Designing a nanobody against an HxlR-type protein

The target is a bacterial protein containing an HxlR-type helix-turn-helix domain. Its site is mostly helical and mixes aromatic and aliphatic side chains with arginines and glutamates.

Target sequence: MEKMTTQADCSHVECLREPPPEIAATLAVLDGKWKMLILWQLFRRTCRFNEMRRAIPGVSQHMLTVQLRELESEGIISRTVFPEVPPRVEYALTEHGRSLGHVMRALYEWGETHLARAPLSHPAKADAVQAENRI

Starting nanobody: QVQLQESGGGLVQAGGSLRLSCAASGISIDDVPVAWYRQTPGKQRERIAIILGENLIFYVDSVKGRFTISRDDAKNTMYLQMNSLIPEDTAVYYCNLALPVANTREHFWGRGTQVTVSS

The two are predicted to dock like this:
Amino acid sequence: MEKMTTQADCSHVECLREPPPEIAATLAVLDGKWKMLILWQLFRRTCRFNEMRRAIPGVSQHMLTVQLRELESEGIISRTVFPEVPPRVEYALTEHGRSLGHVMRALYEWGETHLARAPLSHPAKADAVQAENRI
Amino acid sequence: QVQLQESGGGLVQAGGSLRLSCAASGISIDDVPVAWYRQTPGKQRERIAIILGENLIFYVDSVKGRFTISRDDAKNTMYLQMNSLIPEDTAVYYCNLALPVANTREHFWGRGTQVTVSS
């Protein structure tokens, strides 16, 4: 947004250096302390509220509720109420949410390479896949 | 100690099927990423399938649609169903676990099982 700027304050080149809105939108879905952790649980399996809360250390019930509502409002997850006494509520990825799977794959694979750069704290045999193949 | 043992390899004609099994001991595979790799002589070991979670299962293009990775946590075993086999699938197949250790992962490997696809 170029409000508060004059023609002299913001050239086309400077405005074009901002991240593409496509990347910003993706990060907004994943951004924050809790959303990636919630999505990770739901990529593993369909979850009930308290299963997620126990699996995410430090998240309060209020914060988990807020984060789930935001993800639901973006169409990433769905909430299903099963008629039982008391009712059972489950959260799952929607088809749109599951399409984030290739983003998750890219993050995982890049992270594998990144972590392999760190020096080991002991003479562990763990390293890149190729080196482990020889033992 | 963690040990992995592959089984189910062998000789099969092109177009055939095999199911590989990998039994784990010394650790539960529950919630652990599991993978299958293969290696042909003179080449680097290639990850061909991985389960990160029920909704995060990935294959390399050369096996996608023909191979299916799965797990049975109650039996502490992972599987690779290989259909529509072609001679290029001939390799030693290895199962793999990646366990979290501090800020990285430690990989555990089976001894491998030979799959030979005849033309």
């Amino acid at each position: 947004m170029e409000k508060m700027t004059t023609q002299a304050d913001c050239s086309h080149v400077e405005c074009l250096r901002e991240p593409p809105p496509e990347i910003a939108a993706t990060l907004a879905v994943l951004d924050g302390k809790w959303k990636m952790l919630i999505l990770w649980q739901l990529f593993r399996r369909t979850c009930r509220f308290n299963e997620m809360r126990r699996a995410i250390p430090g998240v309060s019930q209020h914060m988990l509720t807020v984060q789930l509502r935001e993800l639901e409002s973006e169409g990433i997850i769905s909430r299903t109420v099963f008629p039982e006494v008391p009712p059972r509520v489950e959260y799952a990825l929607t088809e749109h949410g599951r399409s984030l799977g290739h983003v998750m794959r890219a993050l995982y694979e890049w992270g594998e390479t990144h972590l392999a750069r760190a020096p080991l704290s002991h003479p562990a045999k763990a390293d890149a896949v190729q080196a482990e193949n020889r033992i | 100690q963690v040990q992995l043992q592959e089984s189910g390899g062998g000789l099969v004609q092109a177009g055939g099927s095999l199911r590989l099994s990998c039994a784990a001991s010394g650790i539960s595979i529950d919630d652990v990423p599991v993978a299958w790799y293969r290696q042909t002589p003179g080449k680097q070991r290639e990850r061909i399938a991985i389960i990160l979670g029920e909704n995060l299962i990935f294959y390399v293009d050369s096996v996608k649609g023909r191979f299916t990775i799965s797990r049975d946590d109650a039996k502490n075993t992972m599987y690779l169903q290989m259909n529509s086999l072609i001679p290029e699938d001939t390799a030693v197949y290895y199962c793999n676990l990646a366990l979290p250790v501090a800020n990285t992962r430690e990989h555990f490997w089976g001894r491998g099982t030979q799959v030979t696809v005849s033309s």

Residues are numbered sequentially along each chain, without an antibody numbering scheme. All structures and effects described here come from computation, and none from experiment.

At the start, the nanobody's CDR2 lies across the site: I50 and L52 meet target Y108, N55 and L56 meet target F43, and F58 meets target G101 and R105. Binder D31 in CDR1 forms salt bridges with target R44 and R45, and framework R47 with target E109 and E112. Each step modifies the baseline, the best design so far, and is carried forward only if it ranks higher.

Step 1 makes the CDR2 substitution N55→V, and the variant ranks lower. Asparagine hydrogen-bonds to the backbone of target L42 and rests against target F43, L93 and R98. Valine keeps a main-chain hydrogen bond to F43 but loses L42 and L93. The nanobody also shifts, breaking the salt bridge between its R47 and target E109, so the cost may extend beyond the substituted residue.

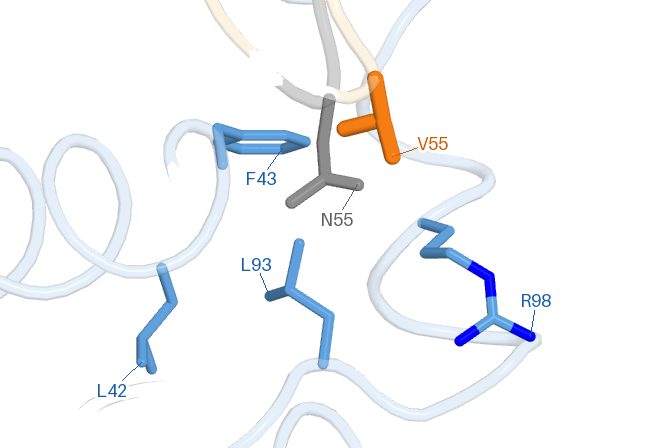
N55→V is shown with the old side chain in gray, the new one in orange, and target L42, F43, L93 and R98 in blue. The close-ups each come from a single predicted structure, whose polar contacts are dashed; a bond that most other predictions lack is treated as absent in the text.

Step 2, P33→I in CDR1, leaves predicted affinity essentially unchanged. Either side chain only grazes target Y108, which suggests a peripheral position. Although the pose moves, nothing is gained overall, and the starting design remains the baseline.

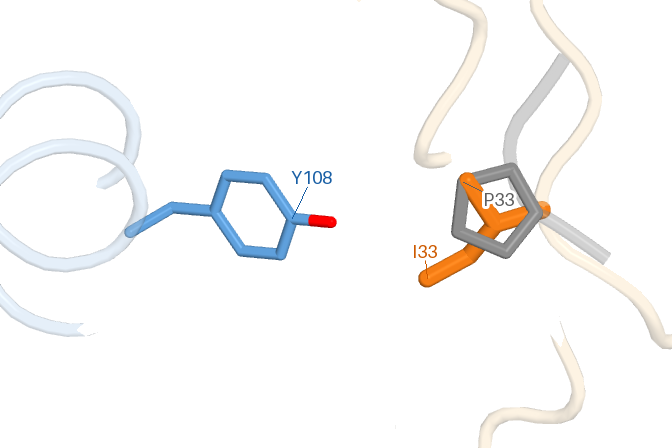
P33→I is shown beside target Y108.

In step 3, N55→F outperforms the baseline in silico and replaces it. Like valine, phenylalanine gives up target L42 and L93 while keeping the main-chain bond to F43, so those two contacts appear dispensable. It also reaches target R45, and the broader nonpolar surface of its ring may explain the gain.

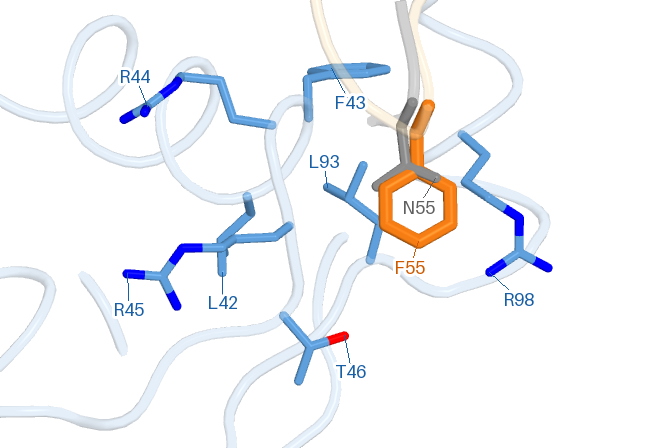
N55→F is shown among target residues including F43, R44, R45 and R98.

Step 4 combines L56→R in CDR2 with N103→A in CDR3, and predicted affinity falls sharply. Binder L56 sits in a hydrophobic pocket formed by target W40, F43, G101 and M104, whereas binder N103 hardly reaches target L115. The variant cannot be placed reliably on the target. A long, charged side chain in that pocket is a plausible cause, but this step does not separate the two substitutions.

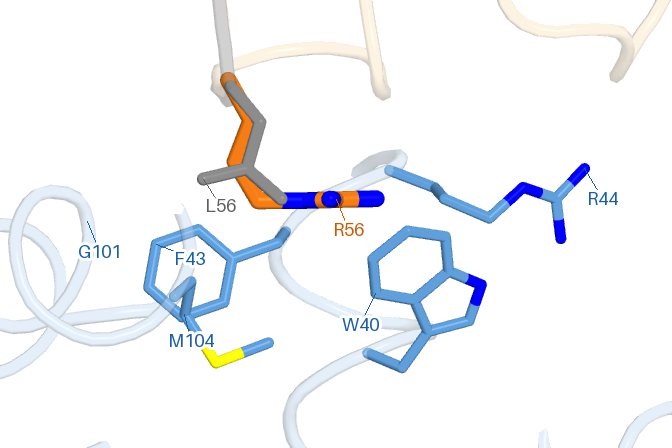
L56→R is overlaid on the earlier pose, near target W40, F43, G101 and M104.

With F58→Y in CDR2, step 5 ranks lower. In this baseline, phenylalanine lies against target R105. Tyrosine keeps that contact, touches target G101 and hydrogen-bonds to its backbone. These added contacts do not explain the decline.

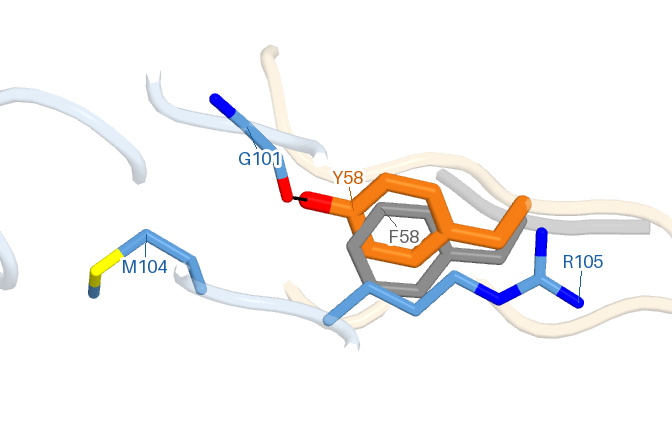
F58→Y is shown with target G101, M104 and R105.

Step 6 pairs D31→S in CDR1 with G53→Q in CDR2. Predicted affinity rises, and both substitutions enter the baseline. Serine gives up the aspartate's salt bridge to target R44 and finds no stable partner. Glutamine, where glycine made only glancing contact, lies against target W40 and F43 and hydrogen-bonds to the W40 backbone. As the pose adjusts, binder E54 and F55 settle against target R44, and binder F58 regains target G101. Filling the space beside the aromatic residues may help, though neither substitution is tested alone.

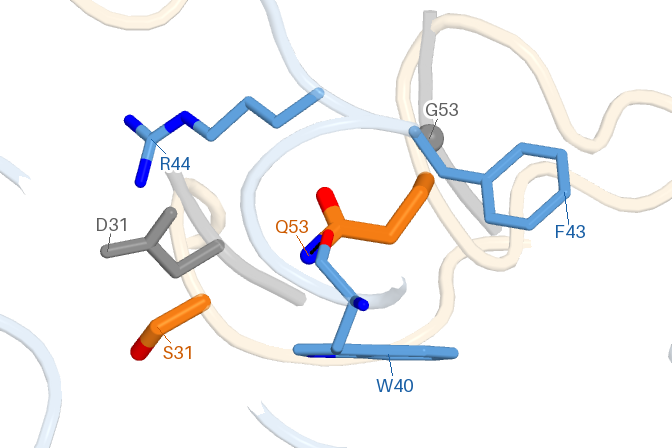
G53→Q and D31→S are shown with target W40, F43 and R44.

Step 7 introduces F58→D, which underperforms by a wide margin in silico. The ring's packing against target G101 and R105 gives way to a salt bridge with R105, but the carboxylate also lies near the like charge of target E109. The pose shifts, and the backbone of binder Y59 loses its hydrogen bond to R105. Lost packing and repulsion probably outweigh the new ion pair.

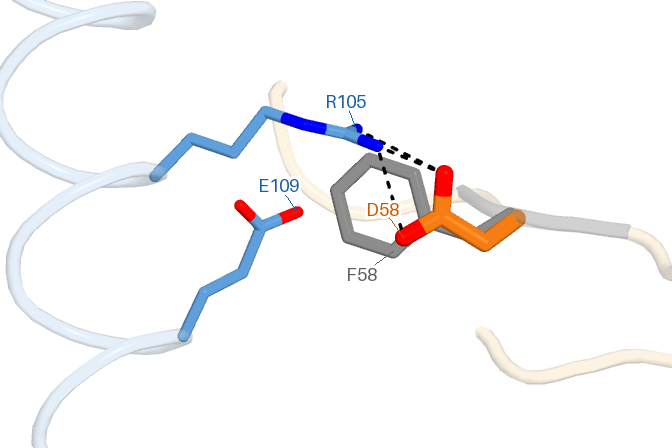
F58→D is shown near target R105 and E109, with the old binder overlaid on the new pose.

In step 8, L56→Y ranks far lower. Leucine fits among target W40, F43, G101 and M104, while tyrosine yields no dependable model of the complex. The pocket may be too tight for a rigid ring with a polar tip.

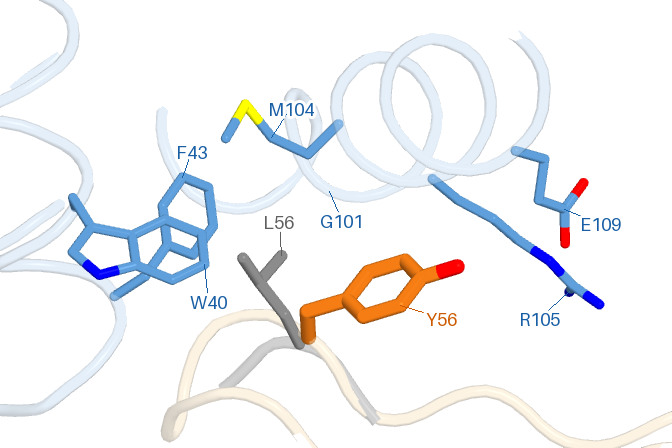
L56→Y is overlaid on the earlier pose, near target W40, F43, M104 and R105.

Step 9 makes the substitution L56→D, and predicted affinity falls steeply. Again the binding geometry is left uncertain. Aspartate is close to leucine in shape, so the likely problem is the cost of stripping water from a charge in nonpolar surroundings.

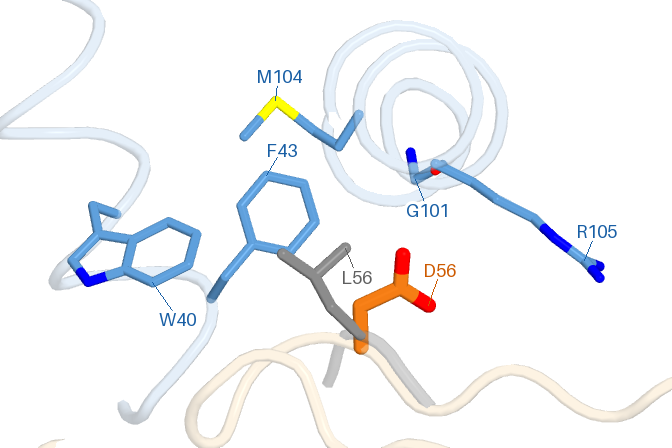
L56→D is overlaid on the earlier pose, near target W40, F43, G101 and M104.

Step 10, F55→L, ranks higher and becomes the baseline. Leucine retains the packing and main-chain hydrogen bond with target F43 but drops the ring's contacts with target R44 and R98. The contacts alone do not account for the gain. Nor does hydrophobicity, since valine ranked below asparagine. One possibility is that valine's branching next to the backbone suits this loop poorly, while leucine and phenylalanine, which branch farther out, fit more easily.

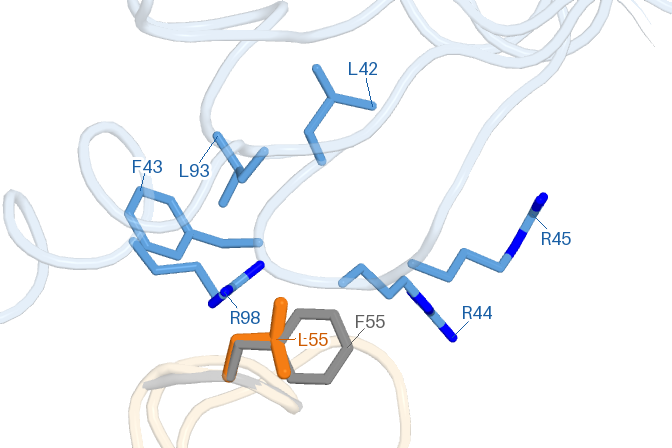
F55→L is shown among target residues including F43, R44 and R98.

Step 11 makes two CDR2 substitutions, L52→M and F58→M, and the pair underperforms in silico. Position 52 keeps target Y108 and adds R105, while position 58 keeps target R105 and trades G101 for E109. The shifted pose also allows a salt bridge between binder D73 and target R44. Flexible methionines may fit less snugly than the residues they replace, but the loss cannot be assigned to either one.

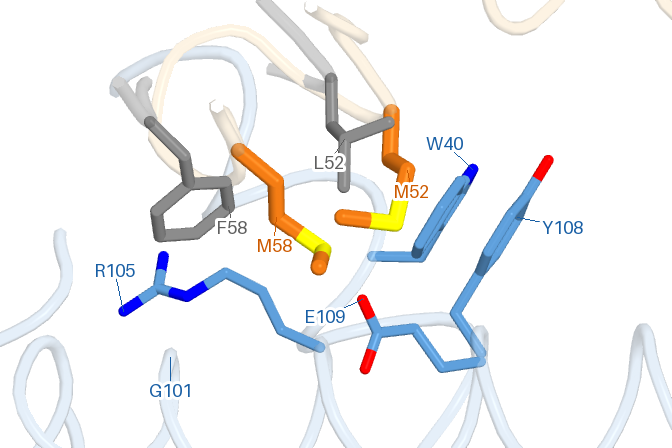
L52→M and F58→M are shown with target W40, G101, R105, Y108 and E109.

After L52→F in step 12, predicted affinity falls substantially. Phenylalanine still meets target Y108 and now reaches W40, but the nanobody moves and its E54 loses contact with target R44. The larger side chain may push the loop out of its preferred position.

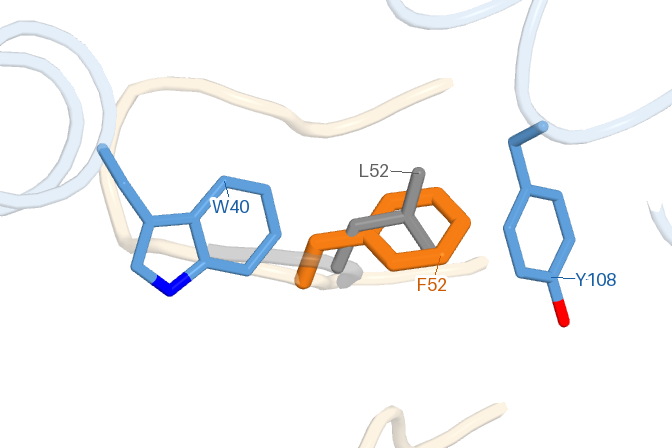
L52→F is shown near target W40 and Y108, with the old binder overlaid on the new pose.

The substitution in step 13 is F58→L, and it ranks lower. Leucine stays on target R105 but leaves G101 for Y108 and E109. In the altered pose, binder I50 loses target Y108 and binder E54 loses target R44. Glycine leaves a shallow patch on a helix, and a flat ring may cover it better than an aliphatic chain does.

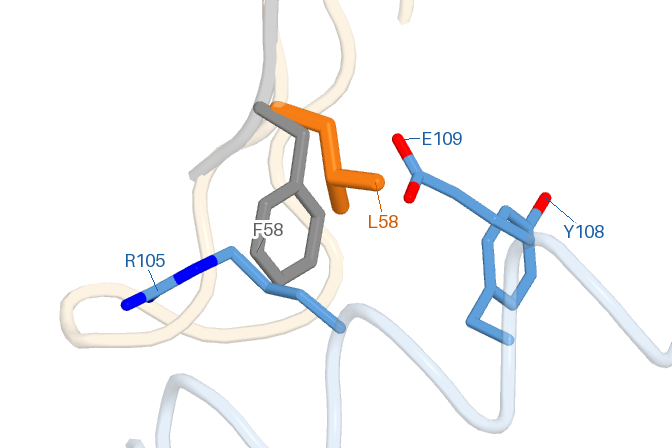
F58→L is shown near target R105, Y108 and E109, with the old binder overlaid on the new pose.

In step 14, L52→A greatly underperforms in silico. Alanine still touches target Y108, and binder F58 now does too, but binder L56 and F58 both lose target G101. This suggests that leucine's bulk helps hold its neighbors in place.

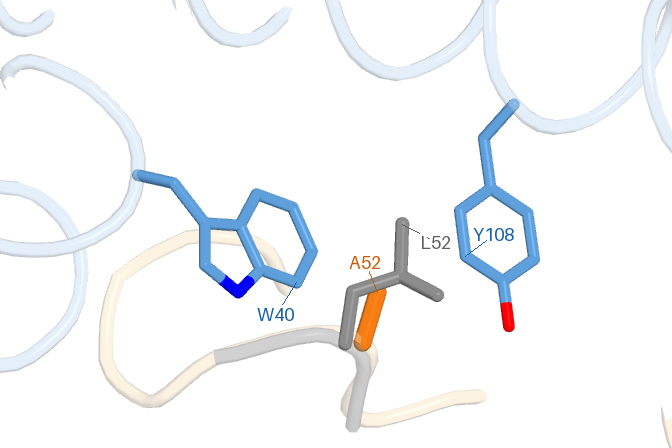
L52→A is shown beside target W40 and Y108.

Step 15 introduces L52→S, which ranks far lower. Where leucine rests on target Y108, the serine variant has no reliably modelled position on the target. A small polar side chain presumably cannot replace the nonpolar packing against that ring.

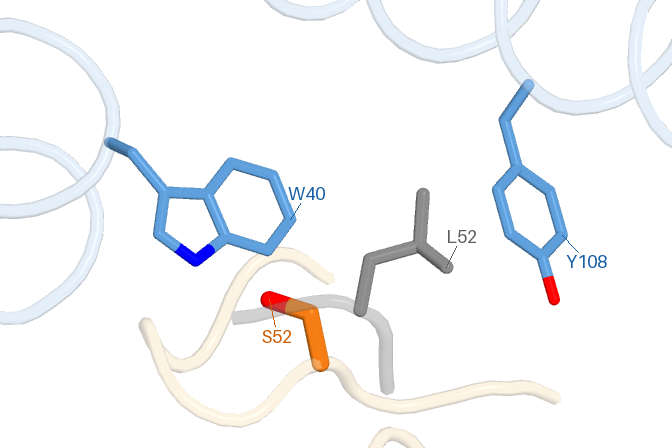
L52→S is overlaid on the earlier pose, near target W40 and Y108.

The best design overall is the baseline from step 10. It carries D31→S, G53→Q and N55→L, ranks far higher than the start, and has a confidently predicted interface.

Final nanobody: QVQLQESGGGLVQAGGSLRLSCAASGISIDSVPVAWYRQTPGKQRERIAIILQELLIFYVDSVKGRFTISRDDAKNTMYLQMNSLIPEDTAVYYCNLALPVANTREHFWGRGTQVTVSS

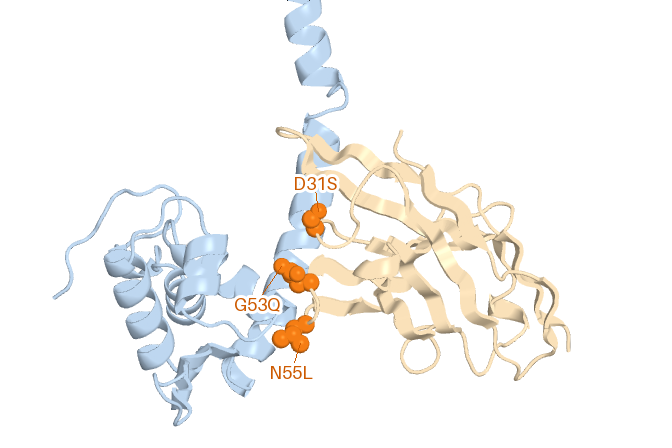
The final complex is shown with the target in pale blue, the nanobody in pale orange, and side chains that differ from the start as orange spheres.

For this target, the predictions favor a closely fitted, largely hydrophobic CDR2. They prefer leucine at binder position 56, in the pocket of target W40, F43, G101 and M104, and leucine at 52, which joins binder I50 on target Y108. At 58 they prefer phenylalanine over target G101 and R105, and at 55 leucine against target F43. Glutamine at 53, bonding to the target W40 backbone, is favored together with serine at 31. Around this core, binder D30 and R47 form modelled salt bridges with target R44 and E112, respectively.

The predictions argue against charge or a bulky ring at binder position 56, small or aromatic residues at 52, valine at 55, and tyrosine, leucine or especially aspartate at 58. An extra hydrogen bond or salt bridge does not by itself raise predicted affinity here, and preserving the size and shape of the nonpolar core appears to matter more.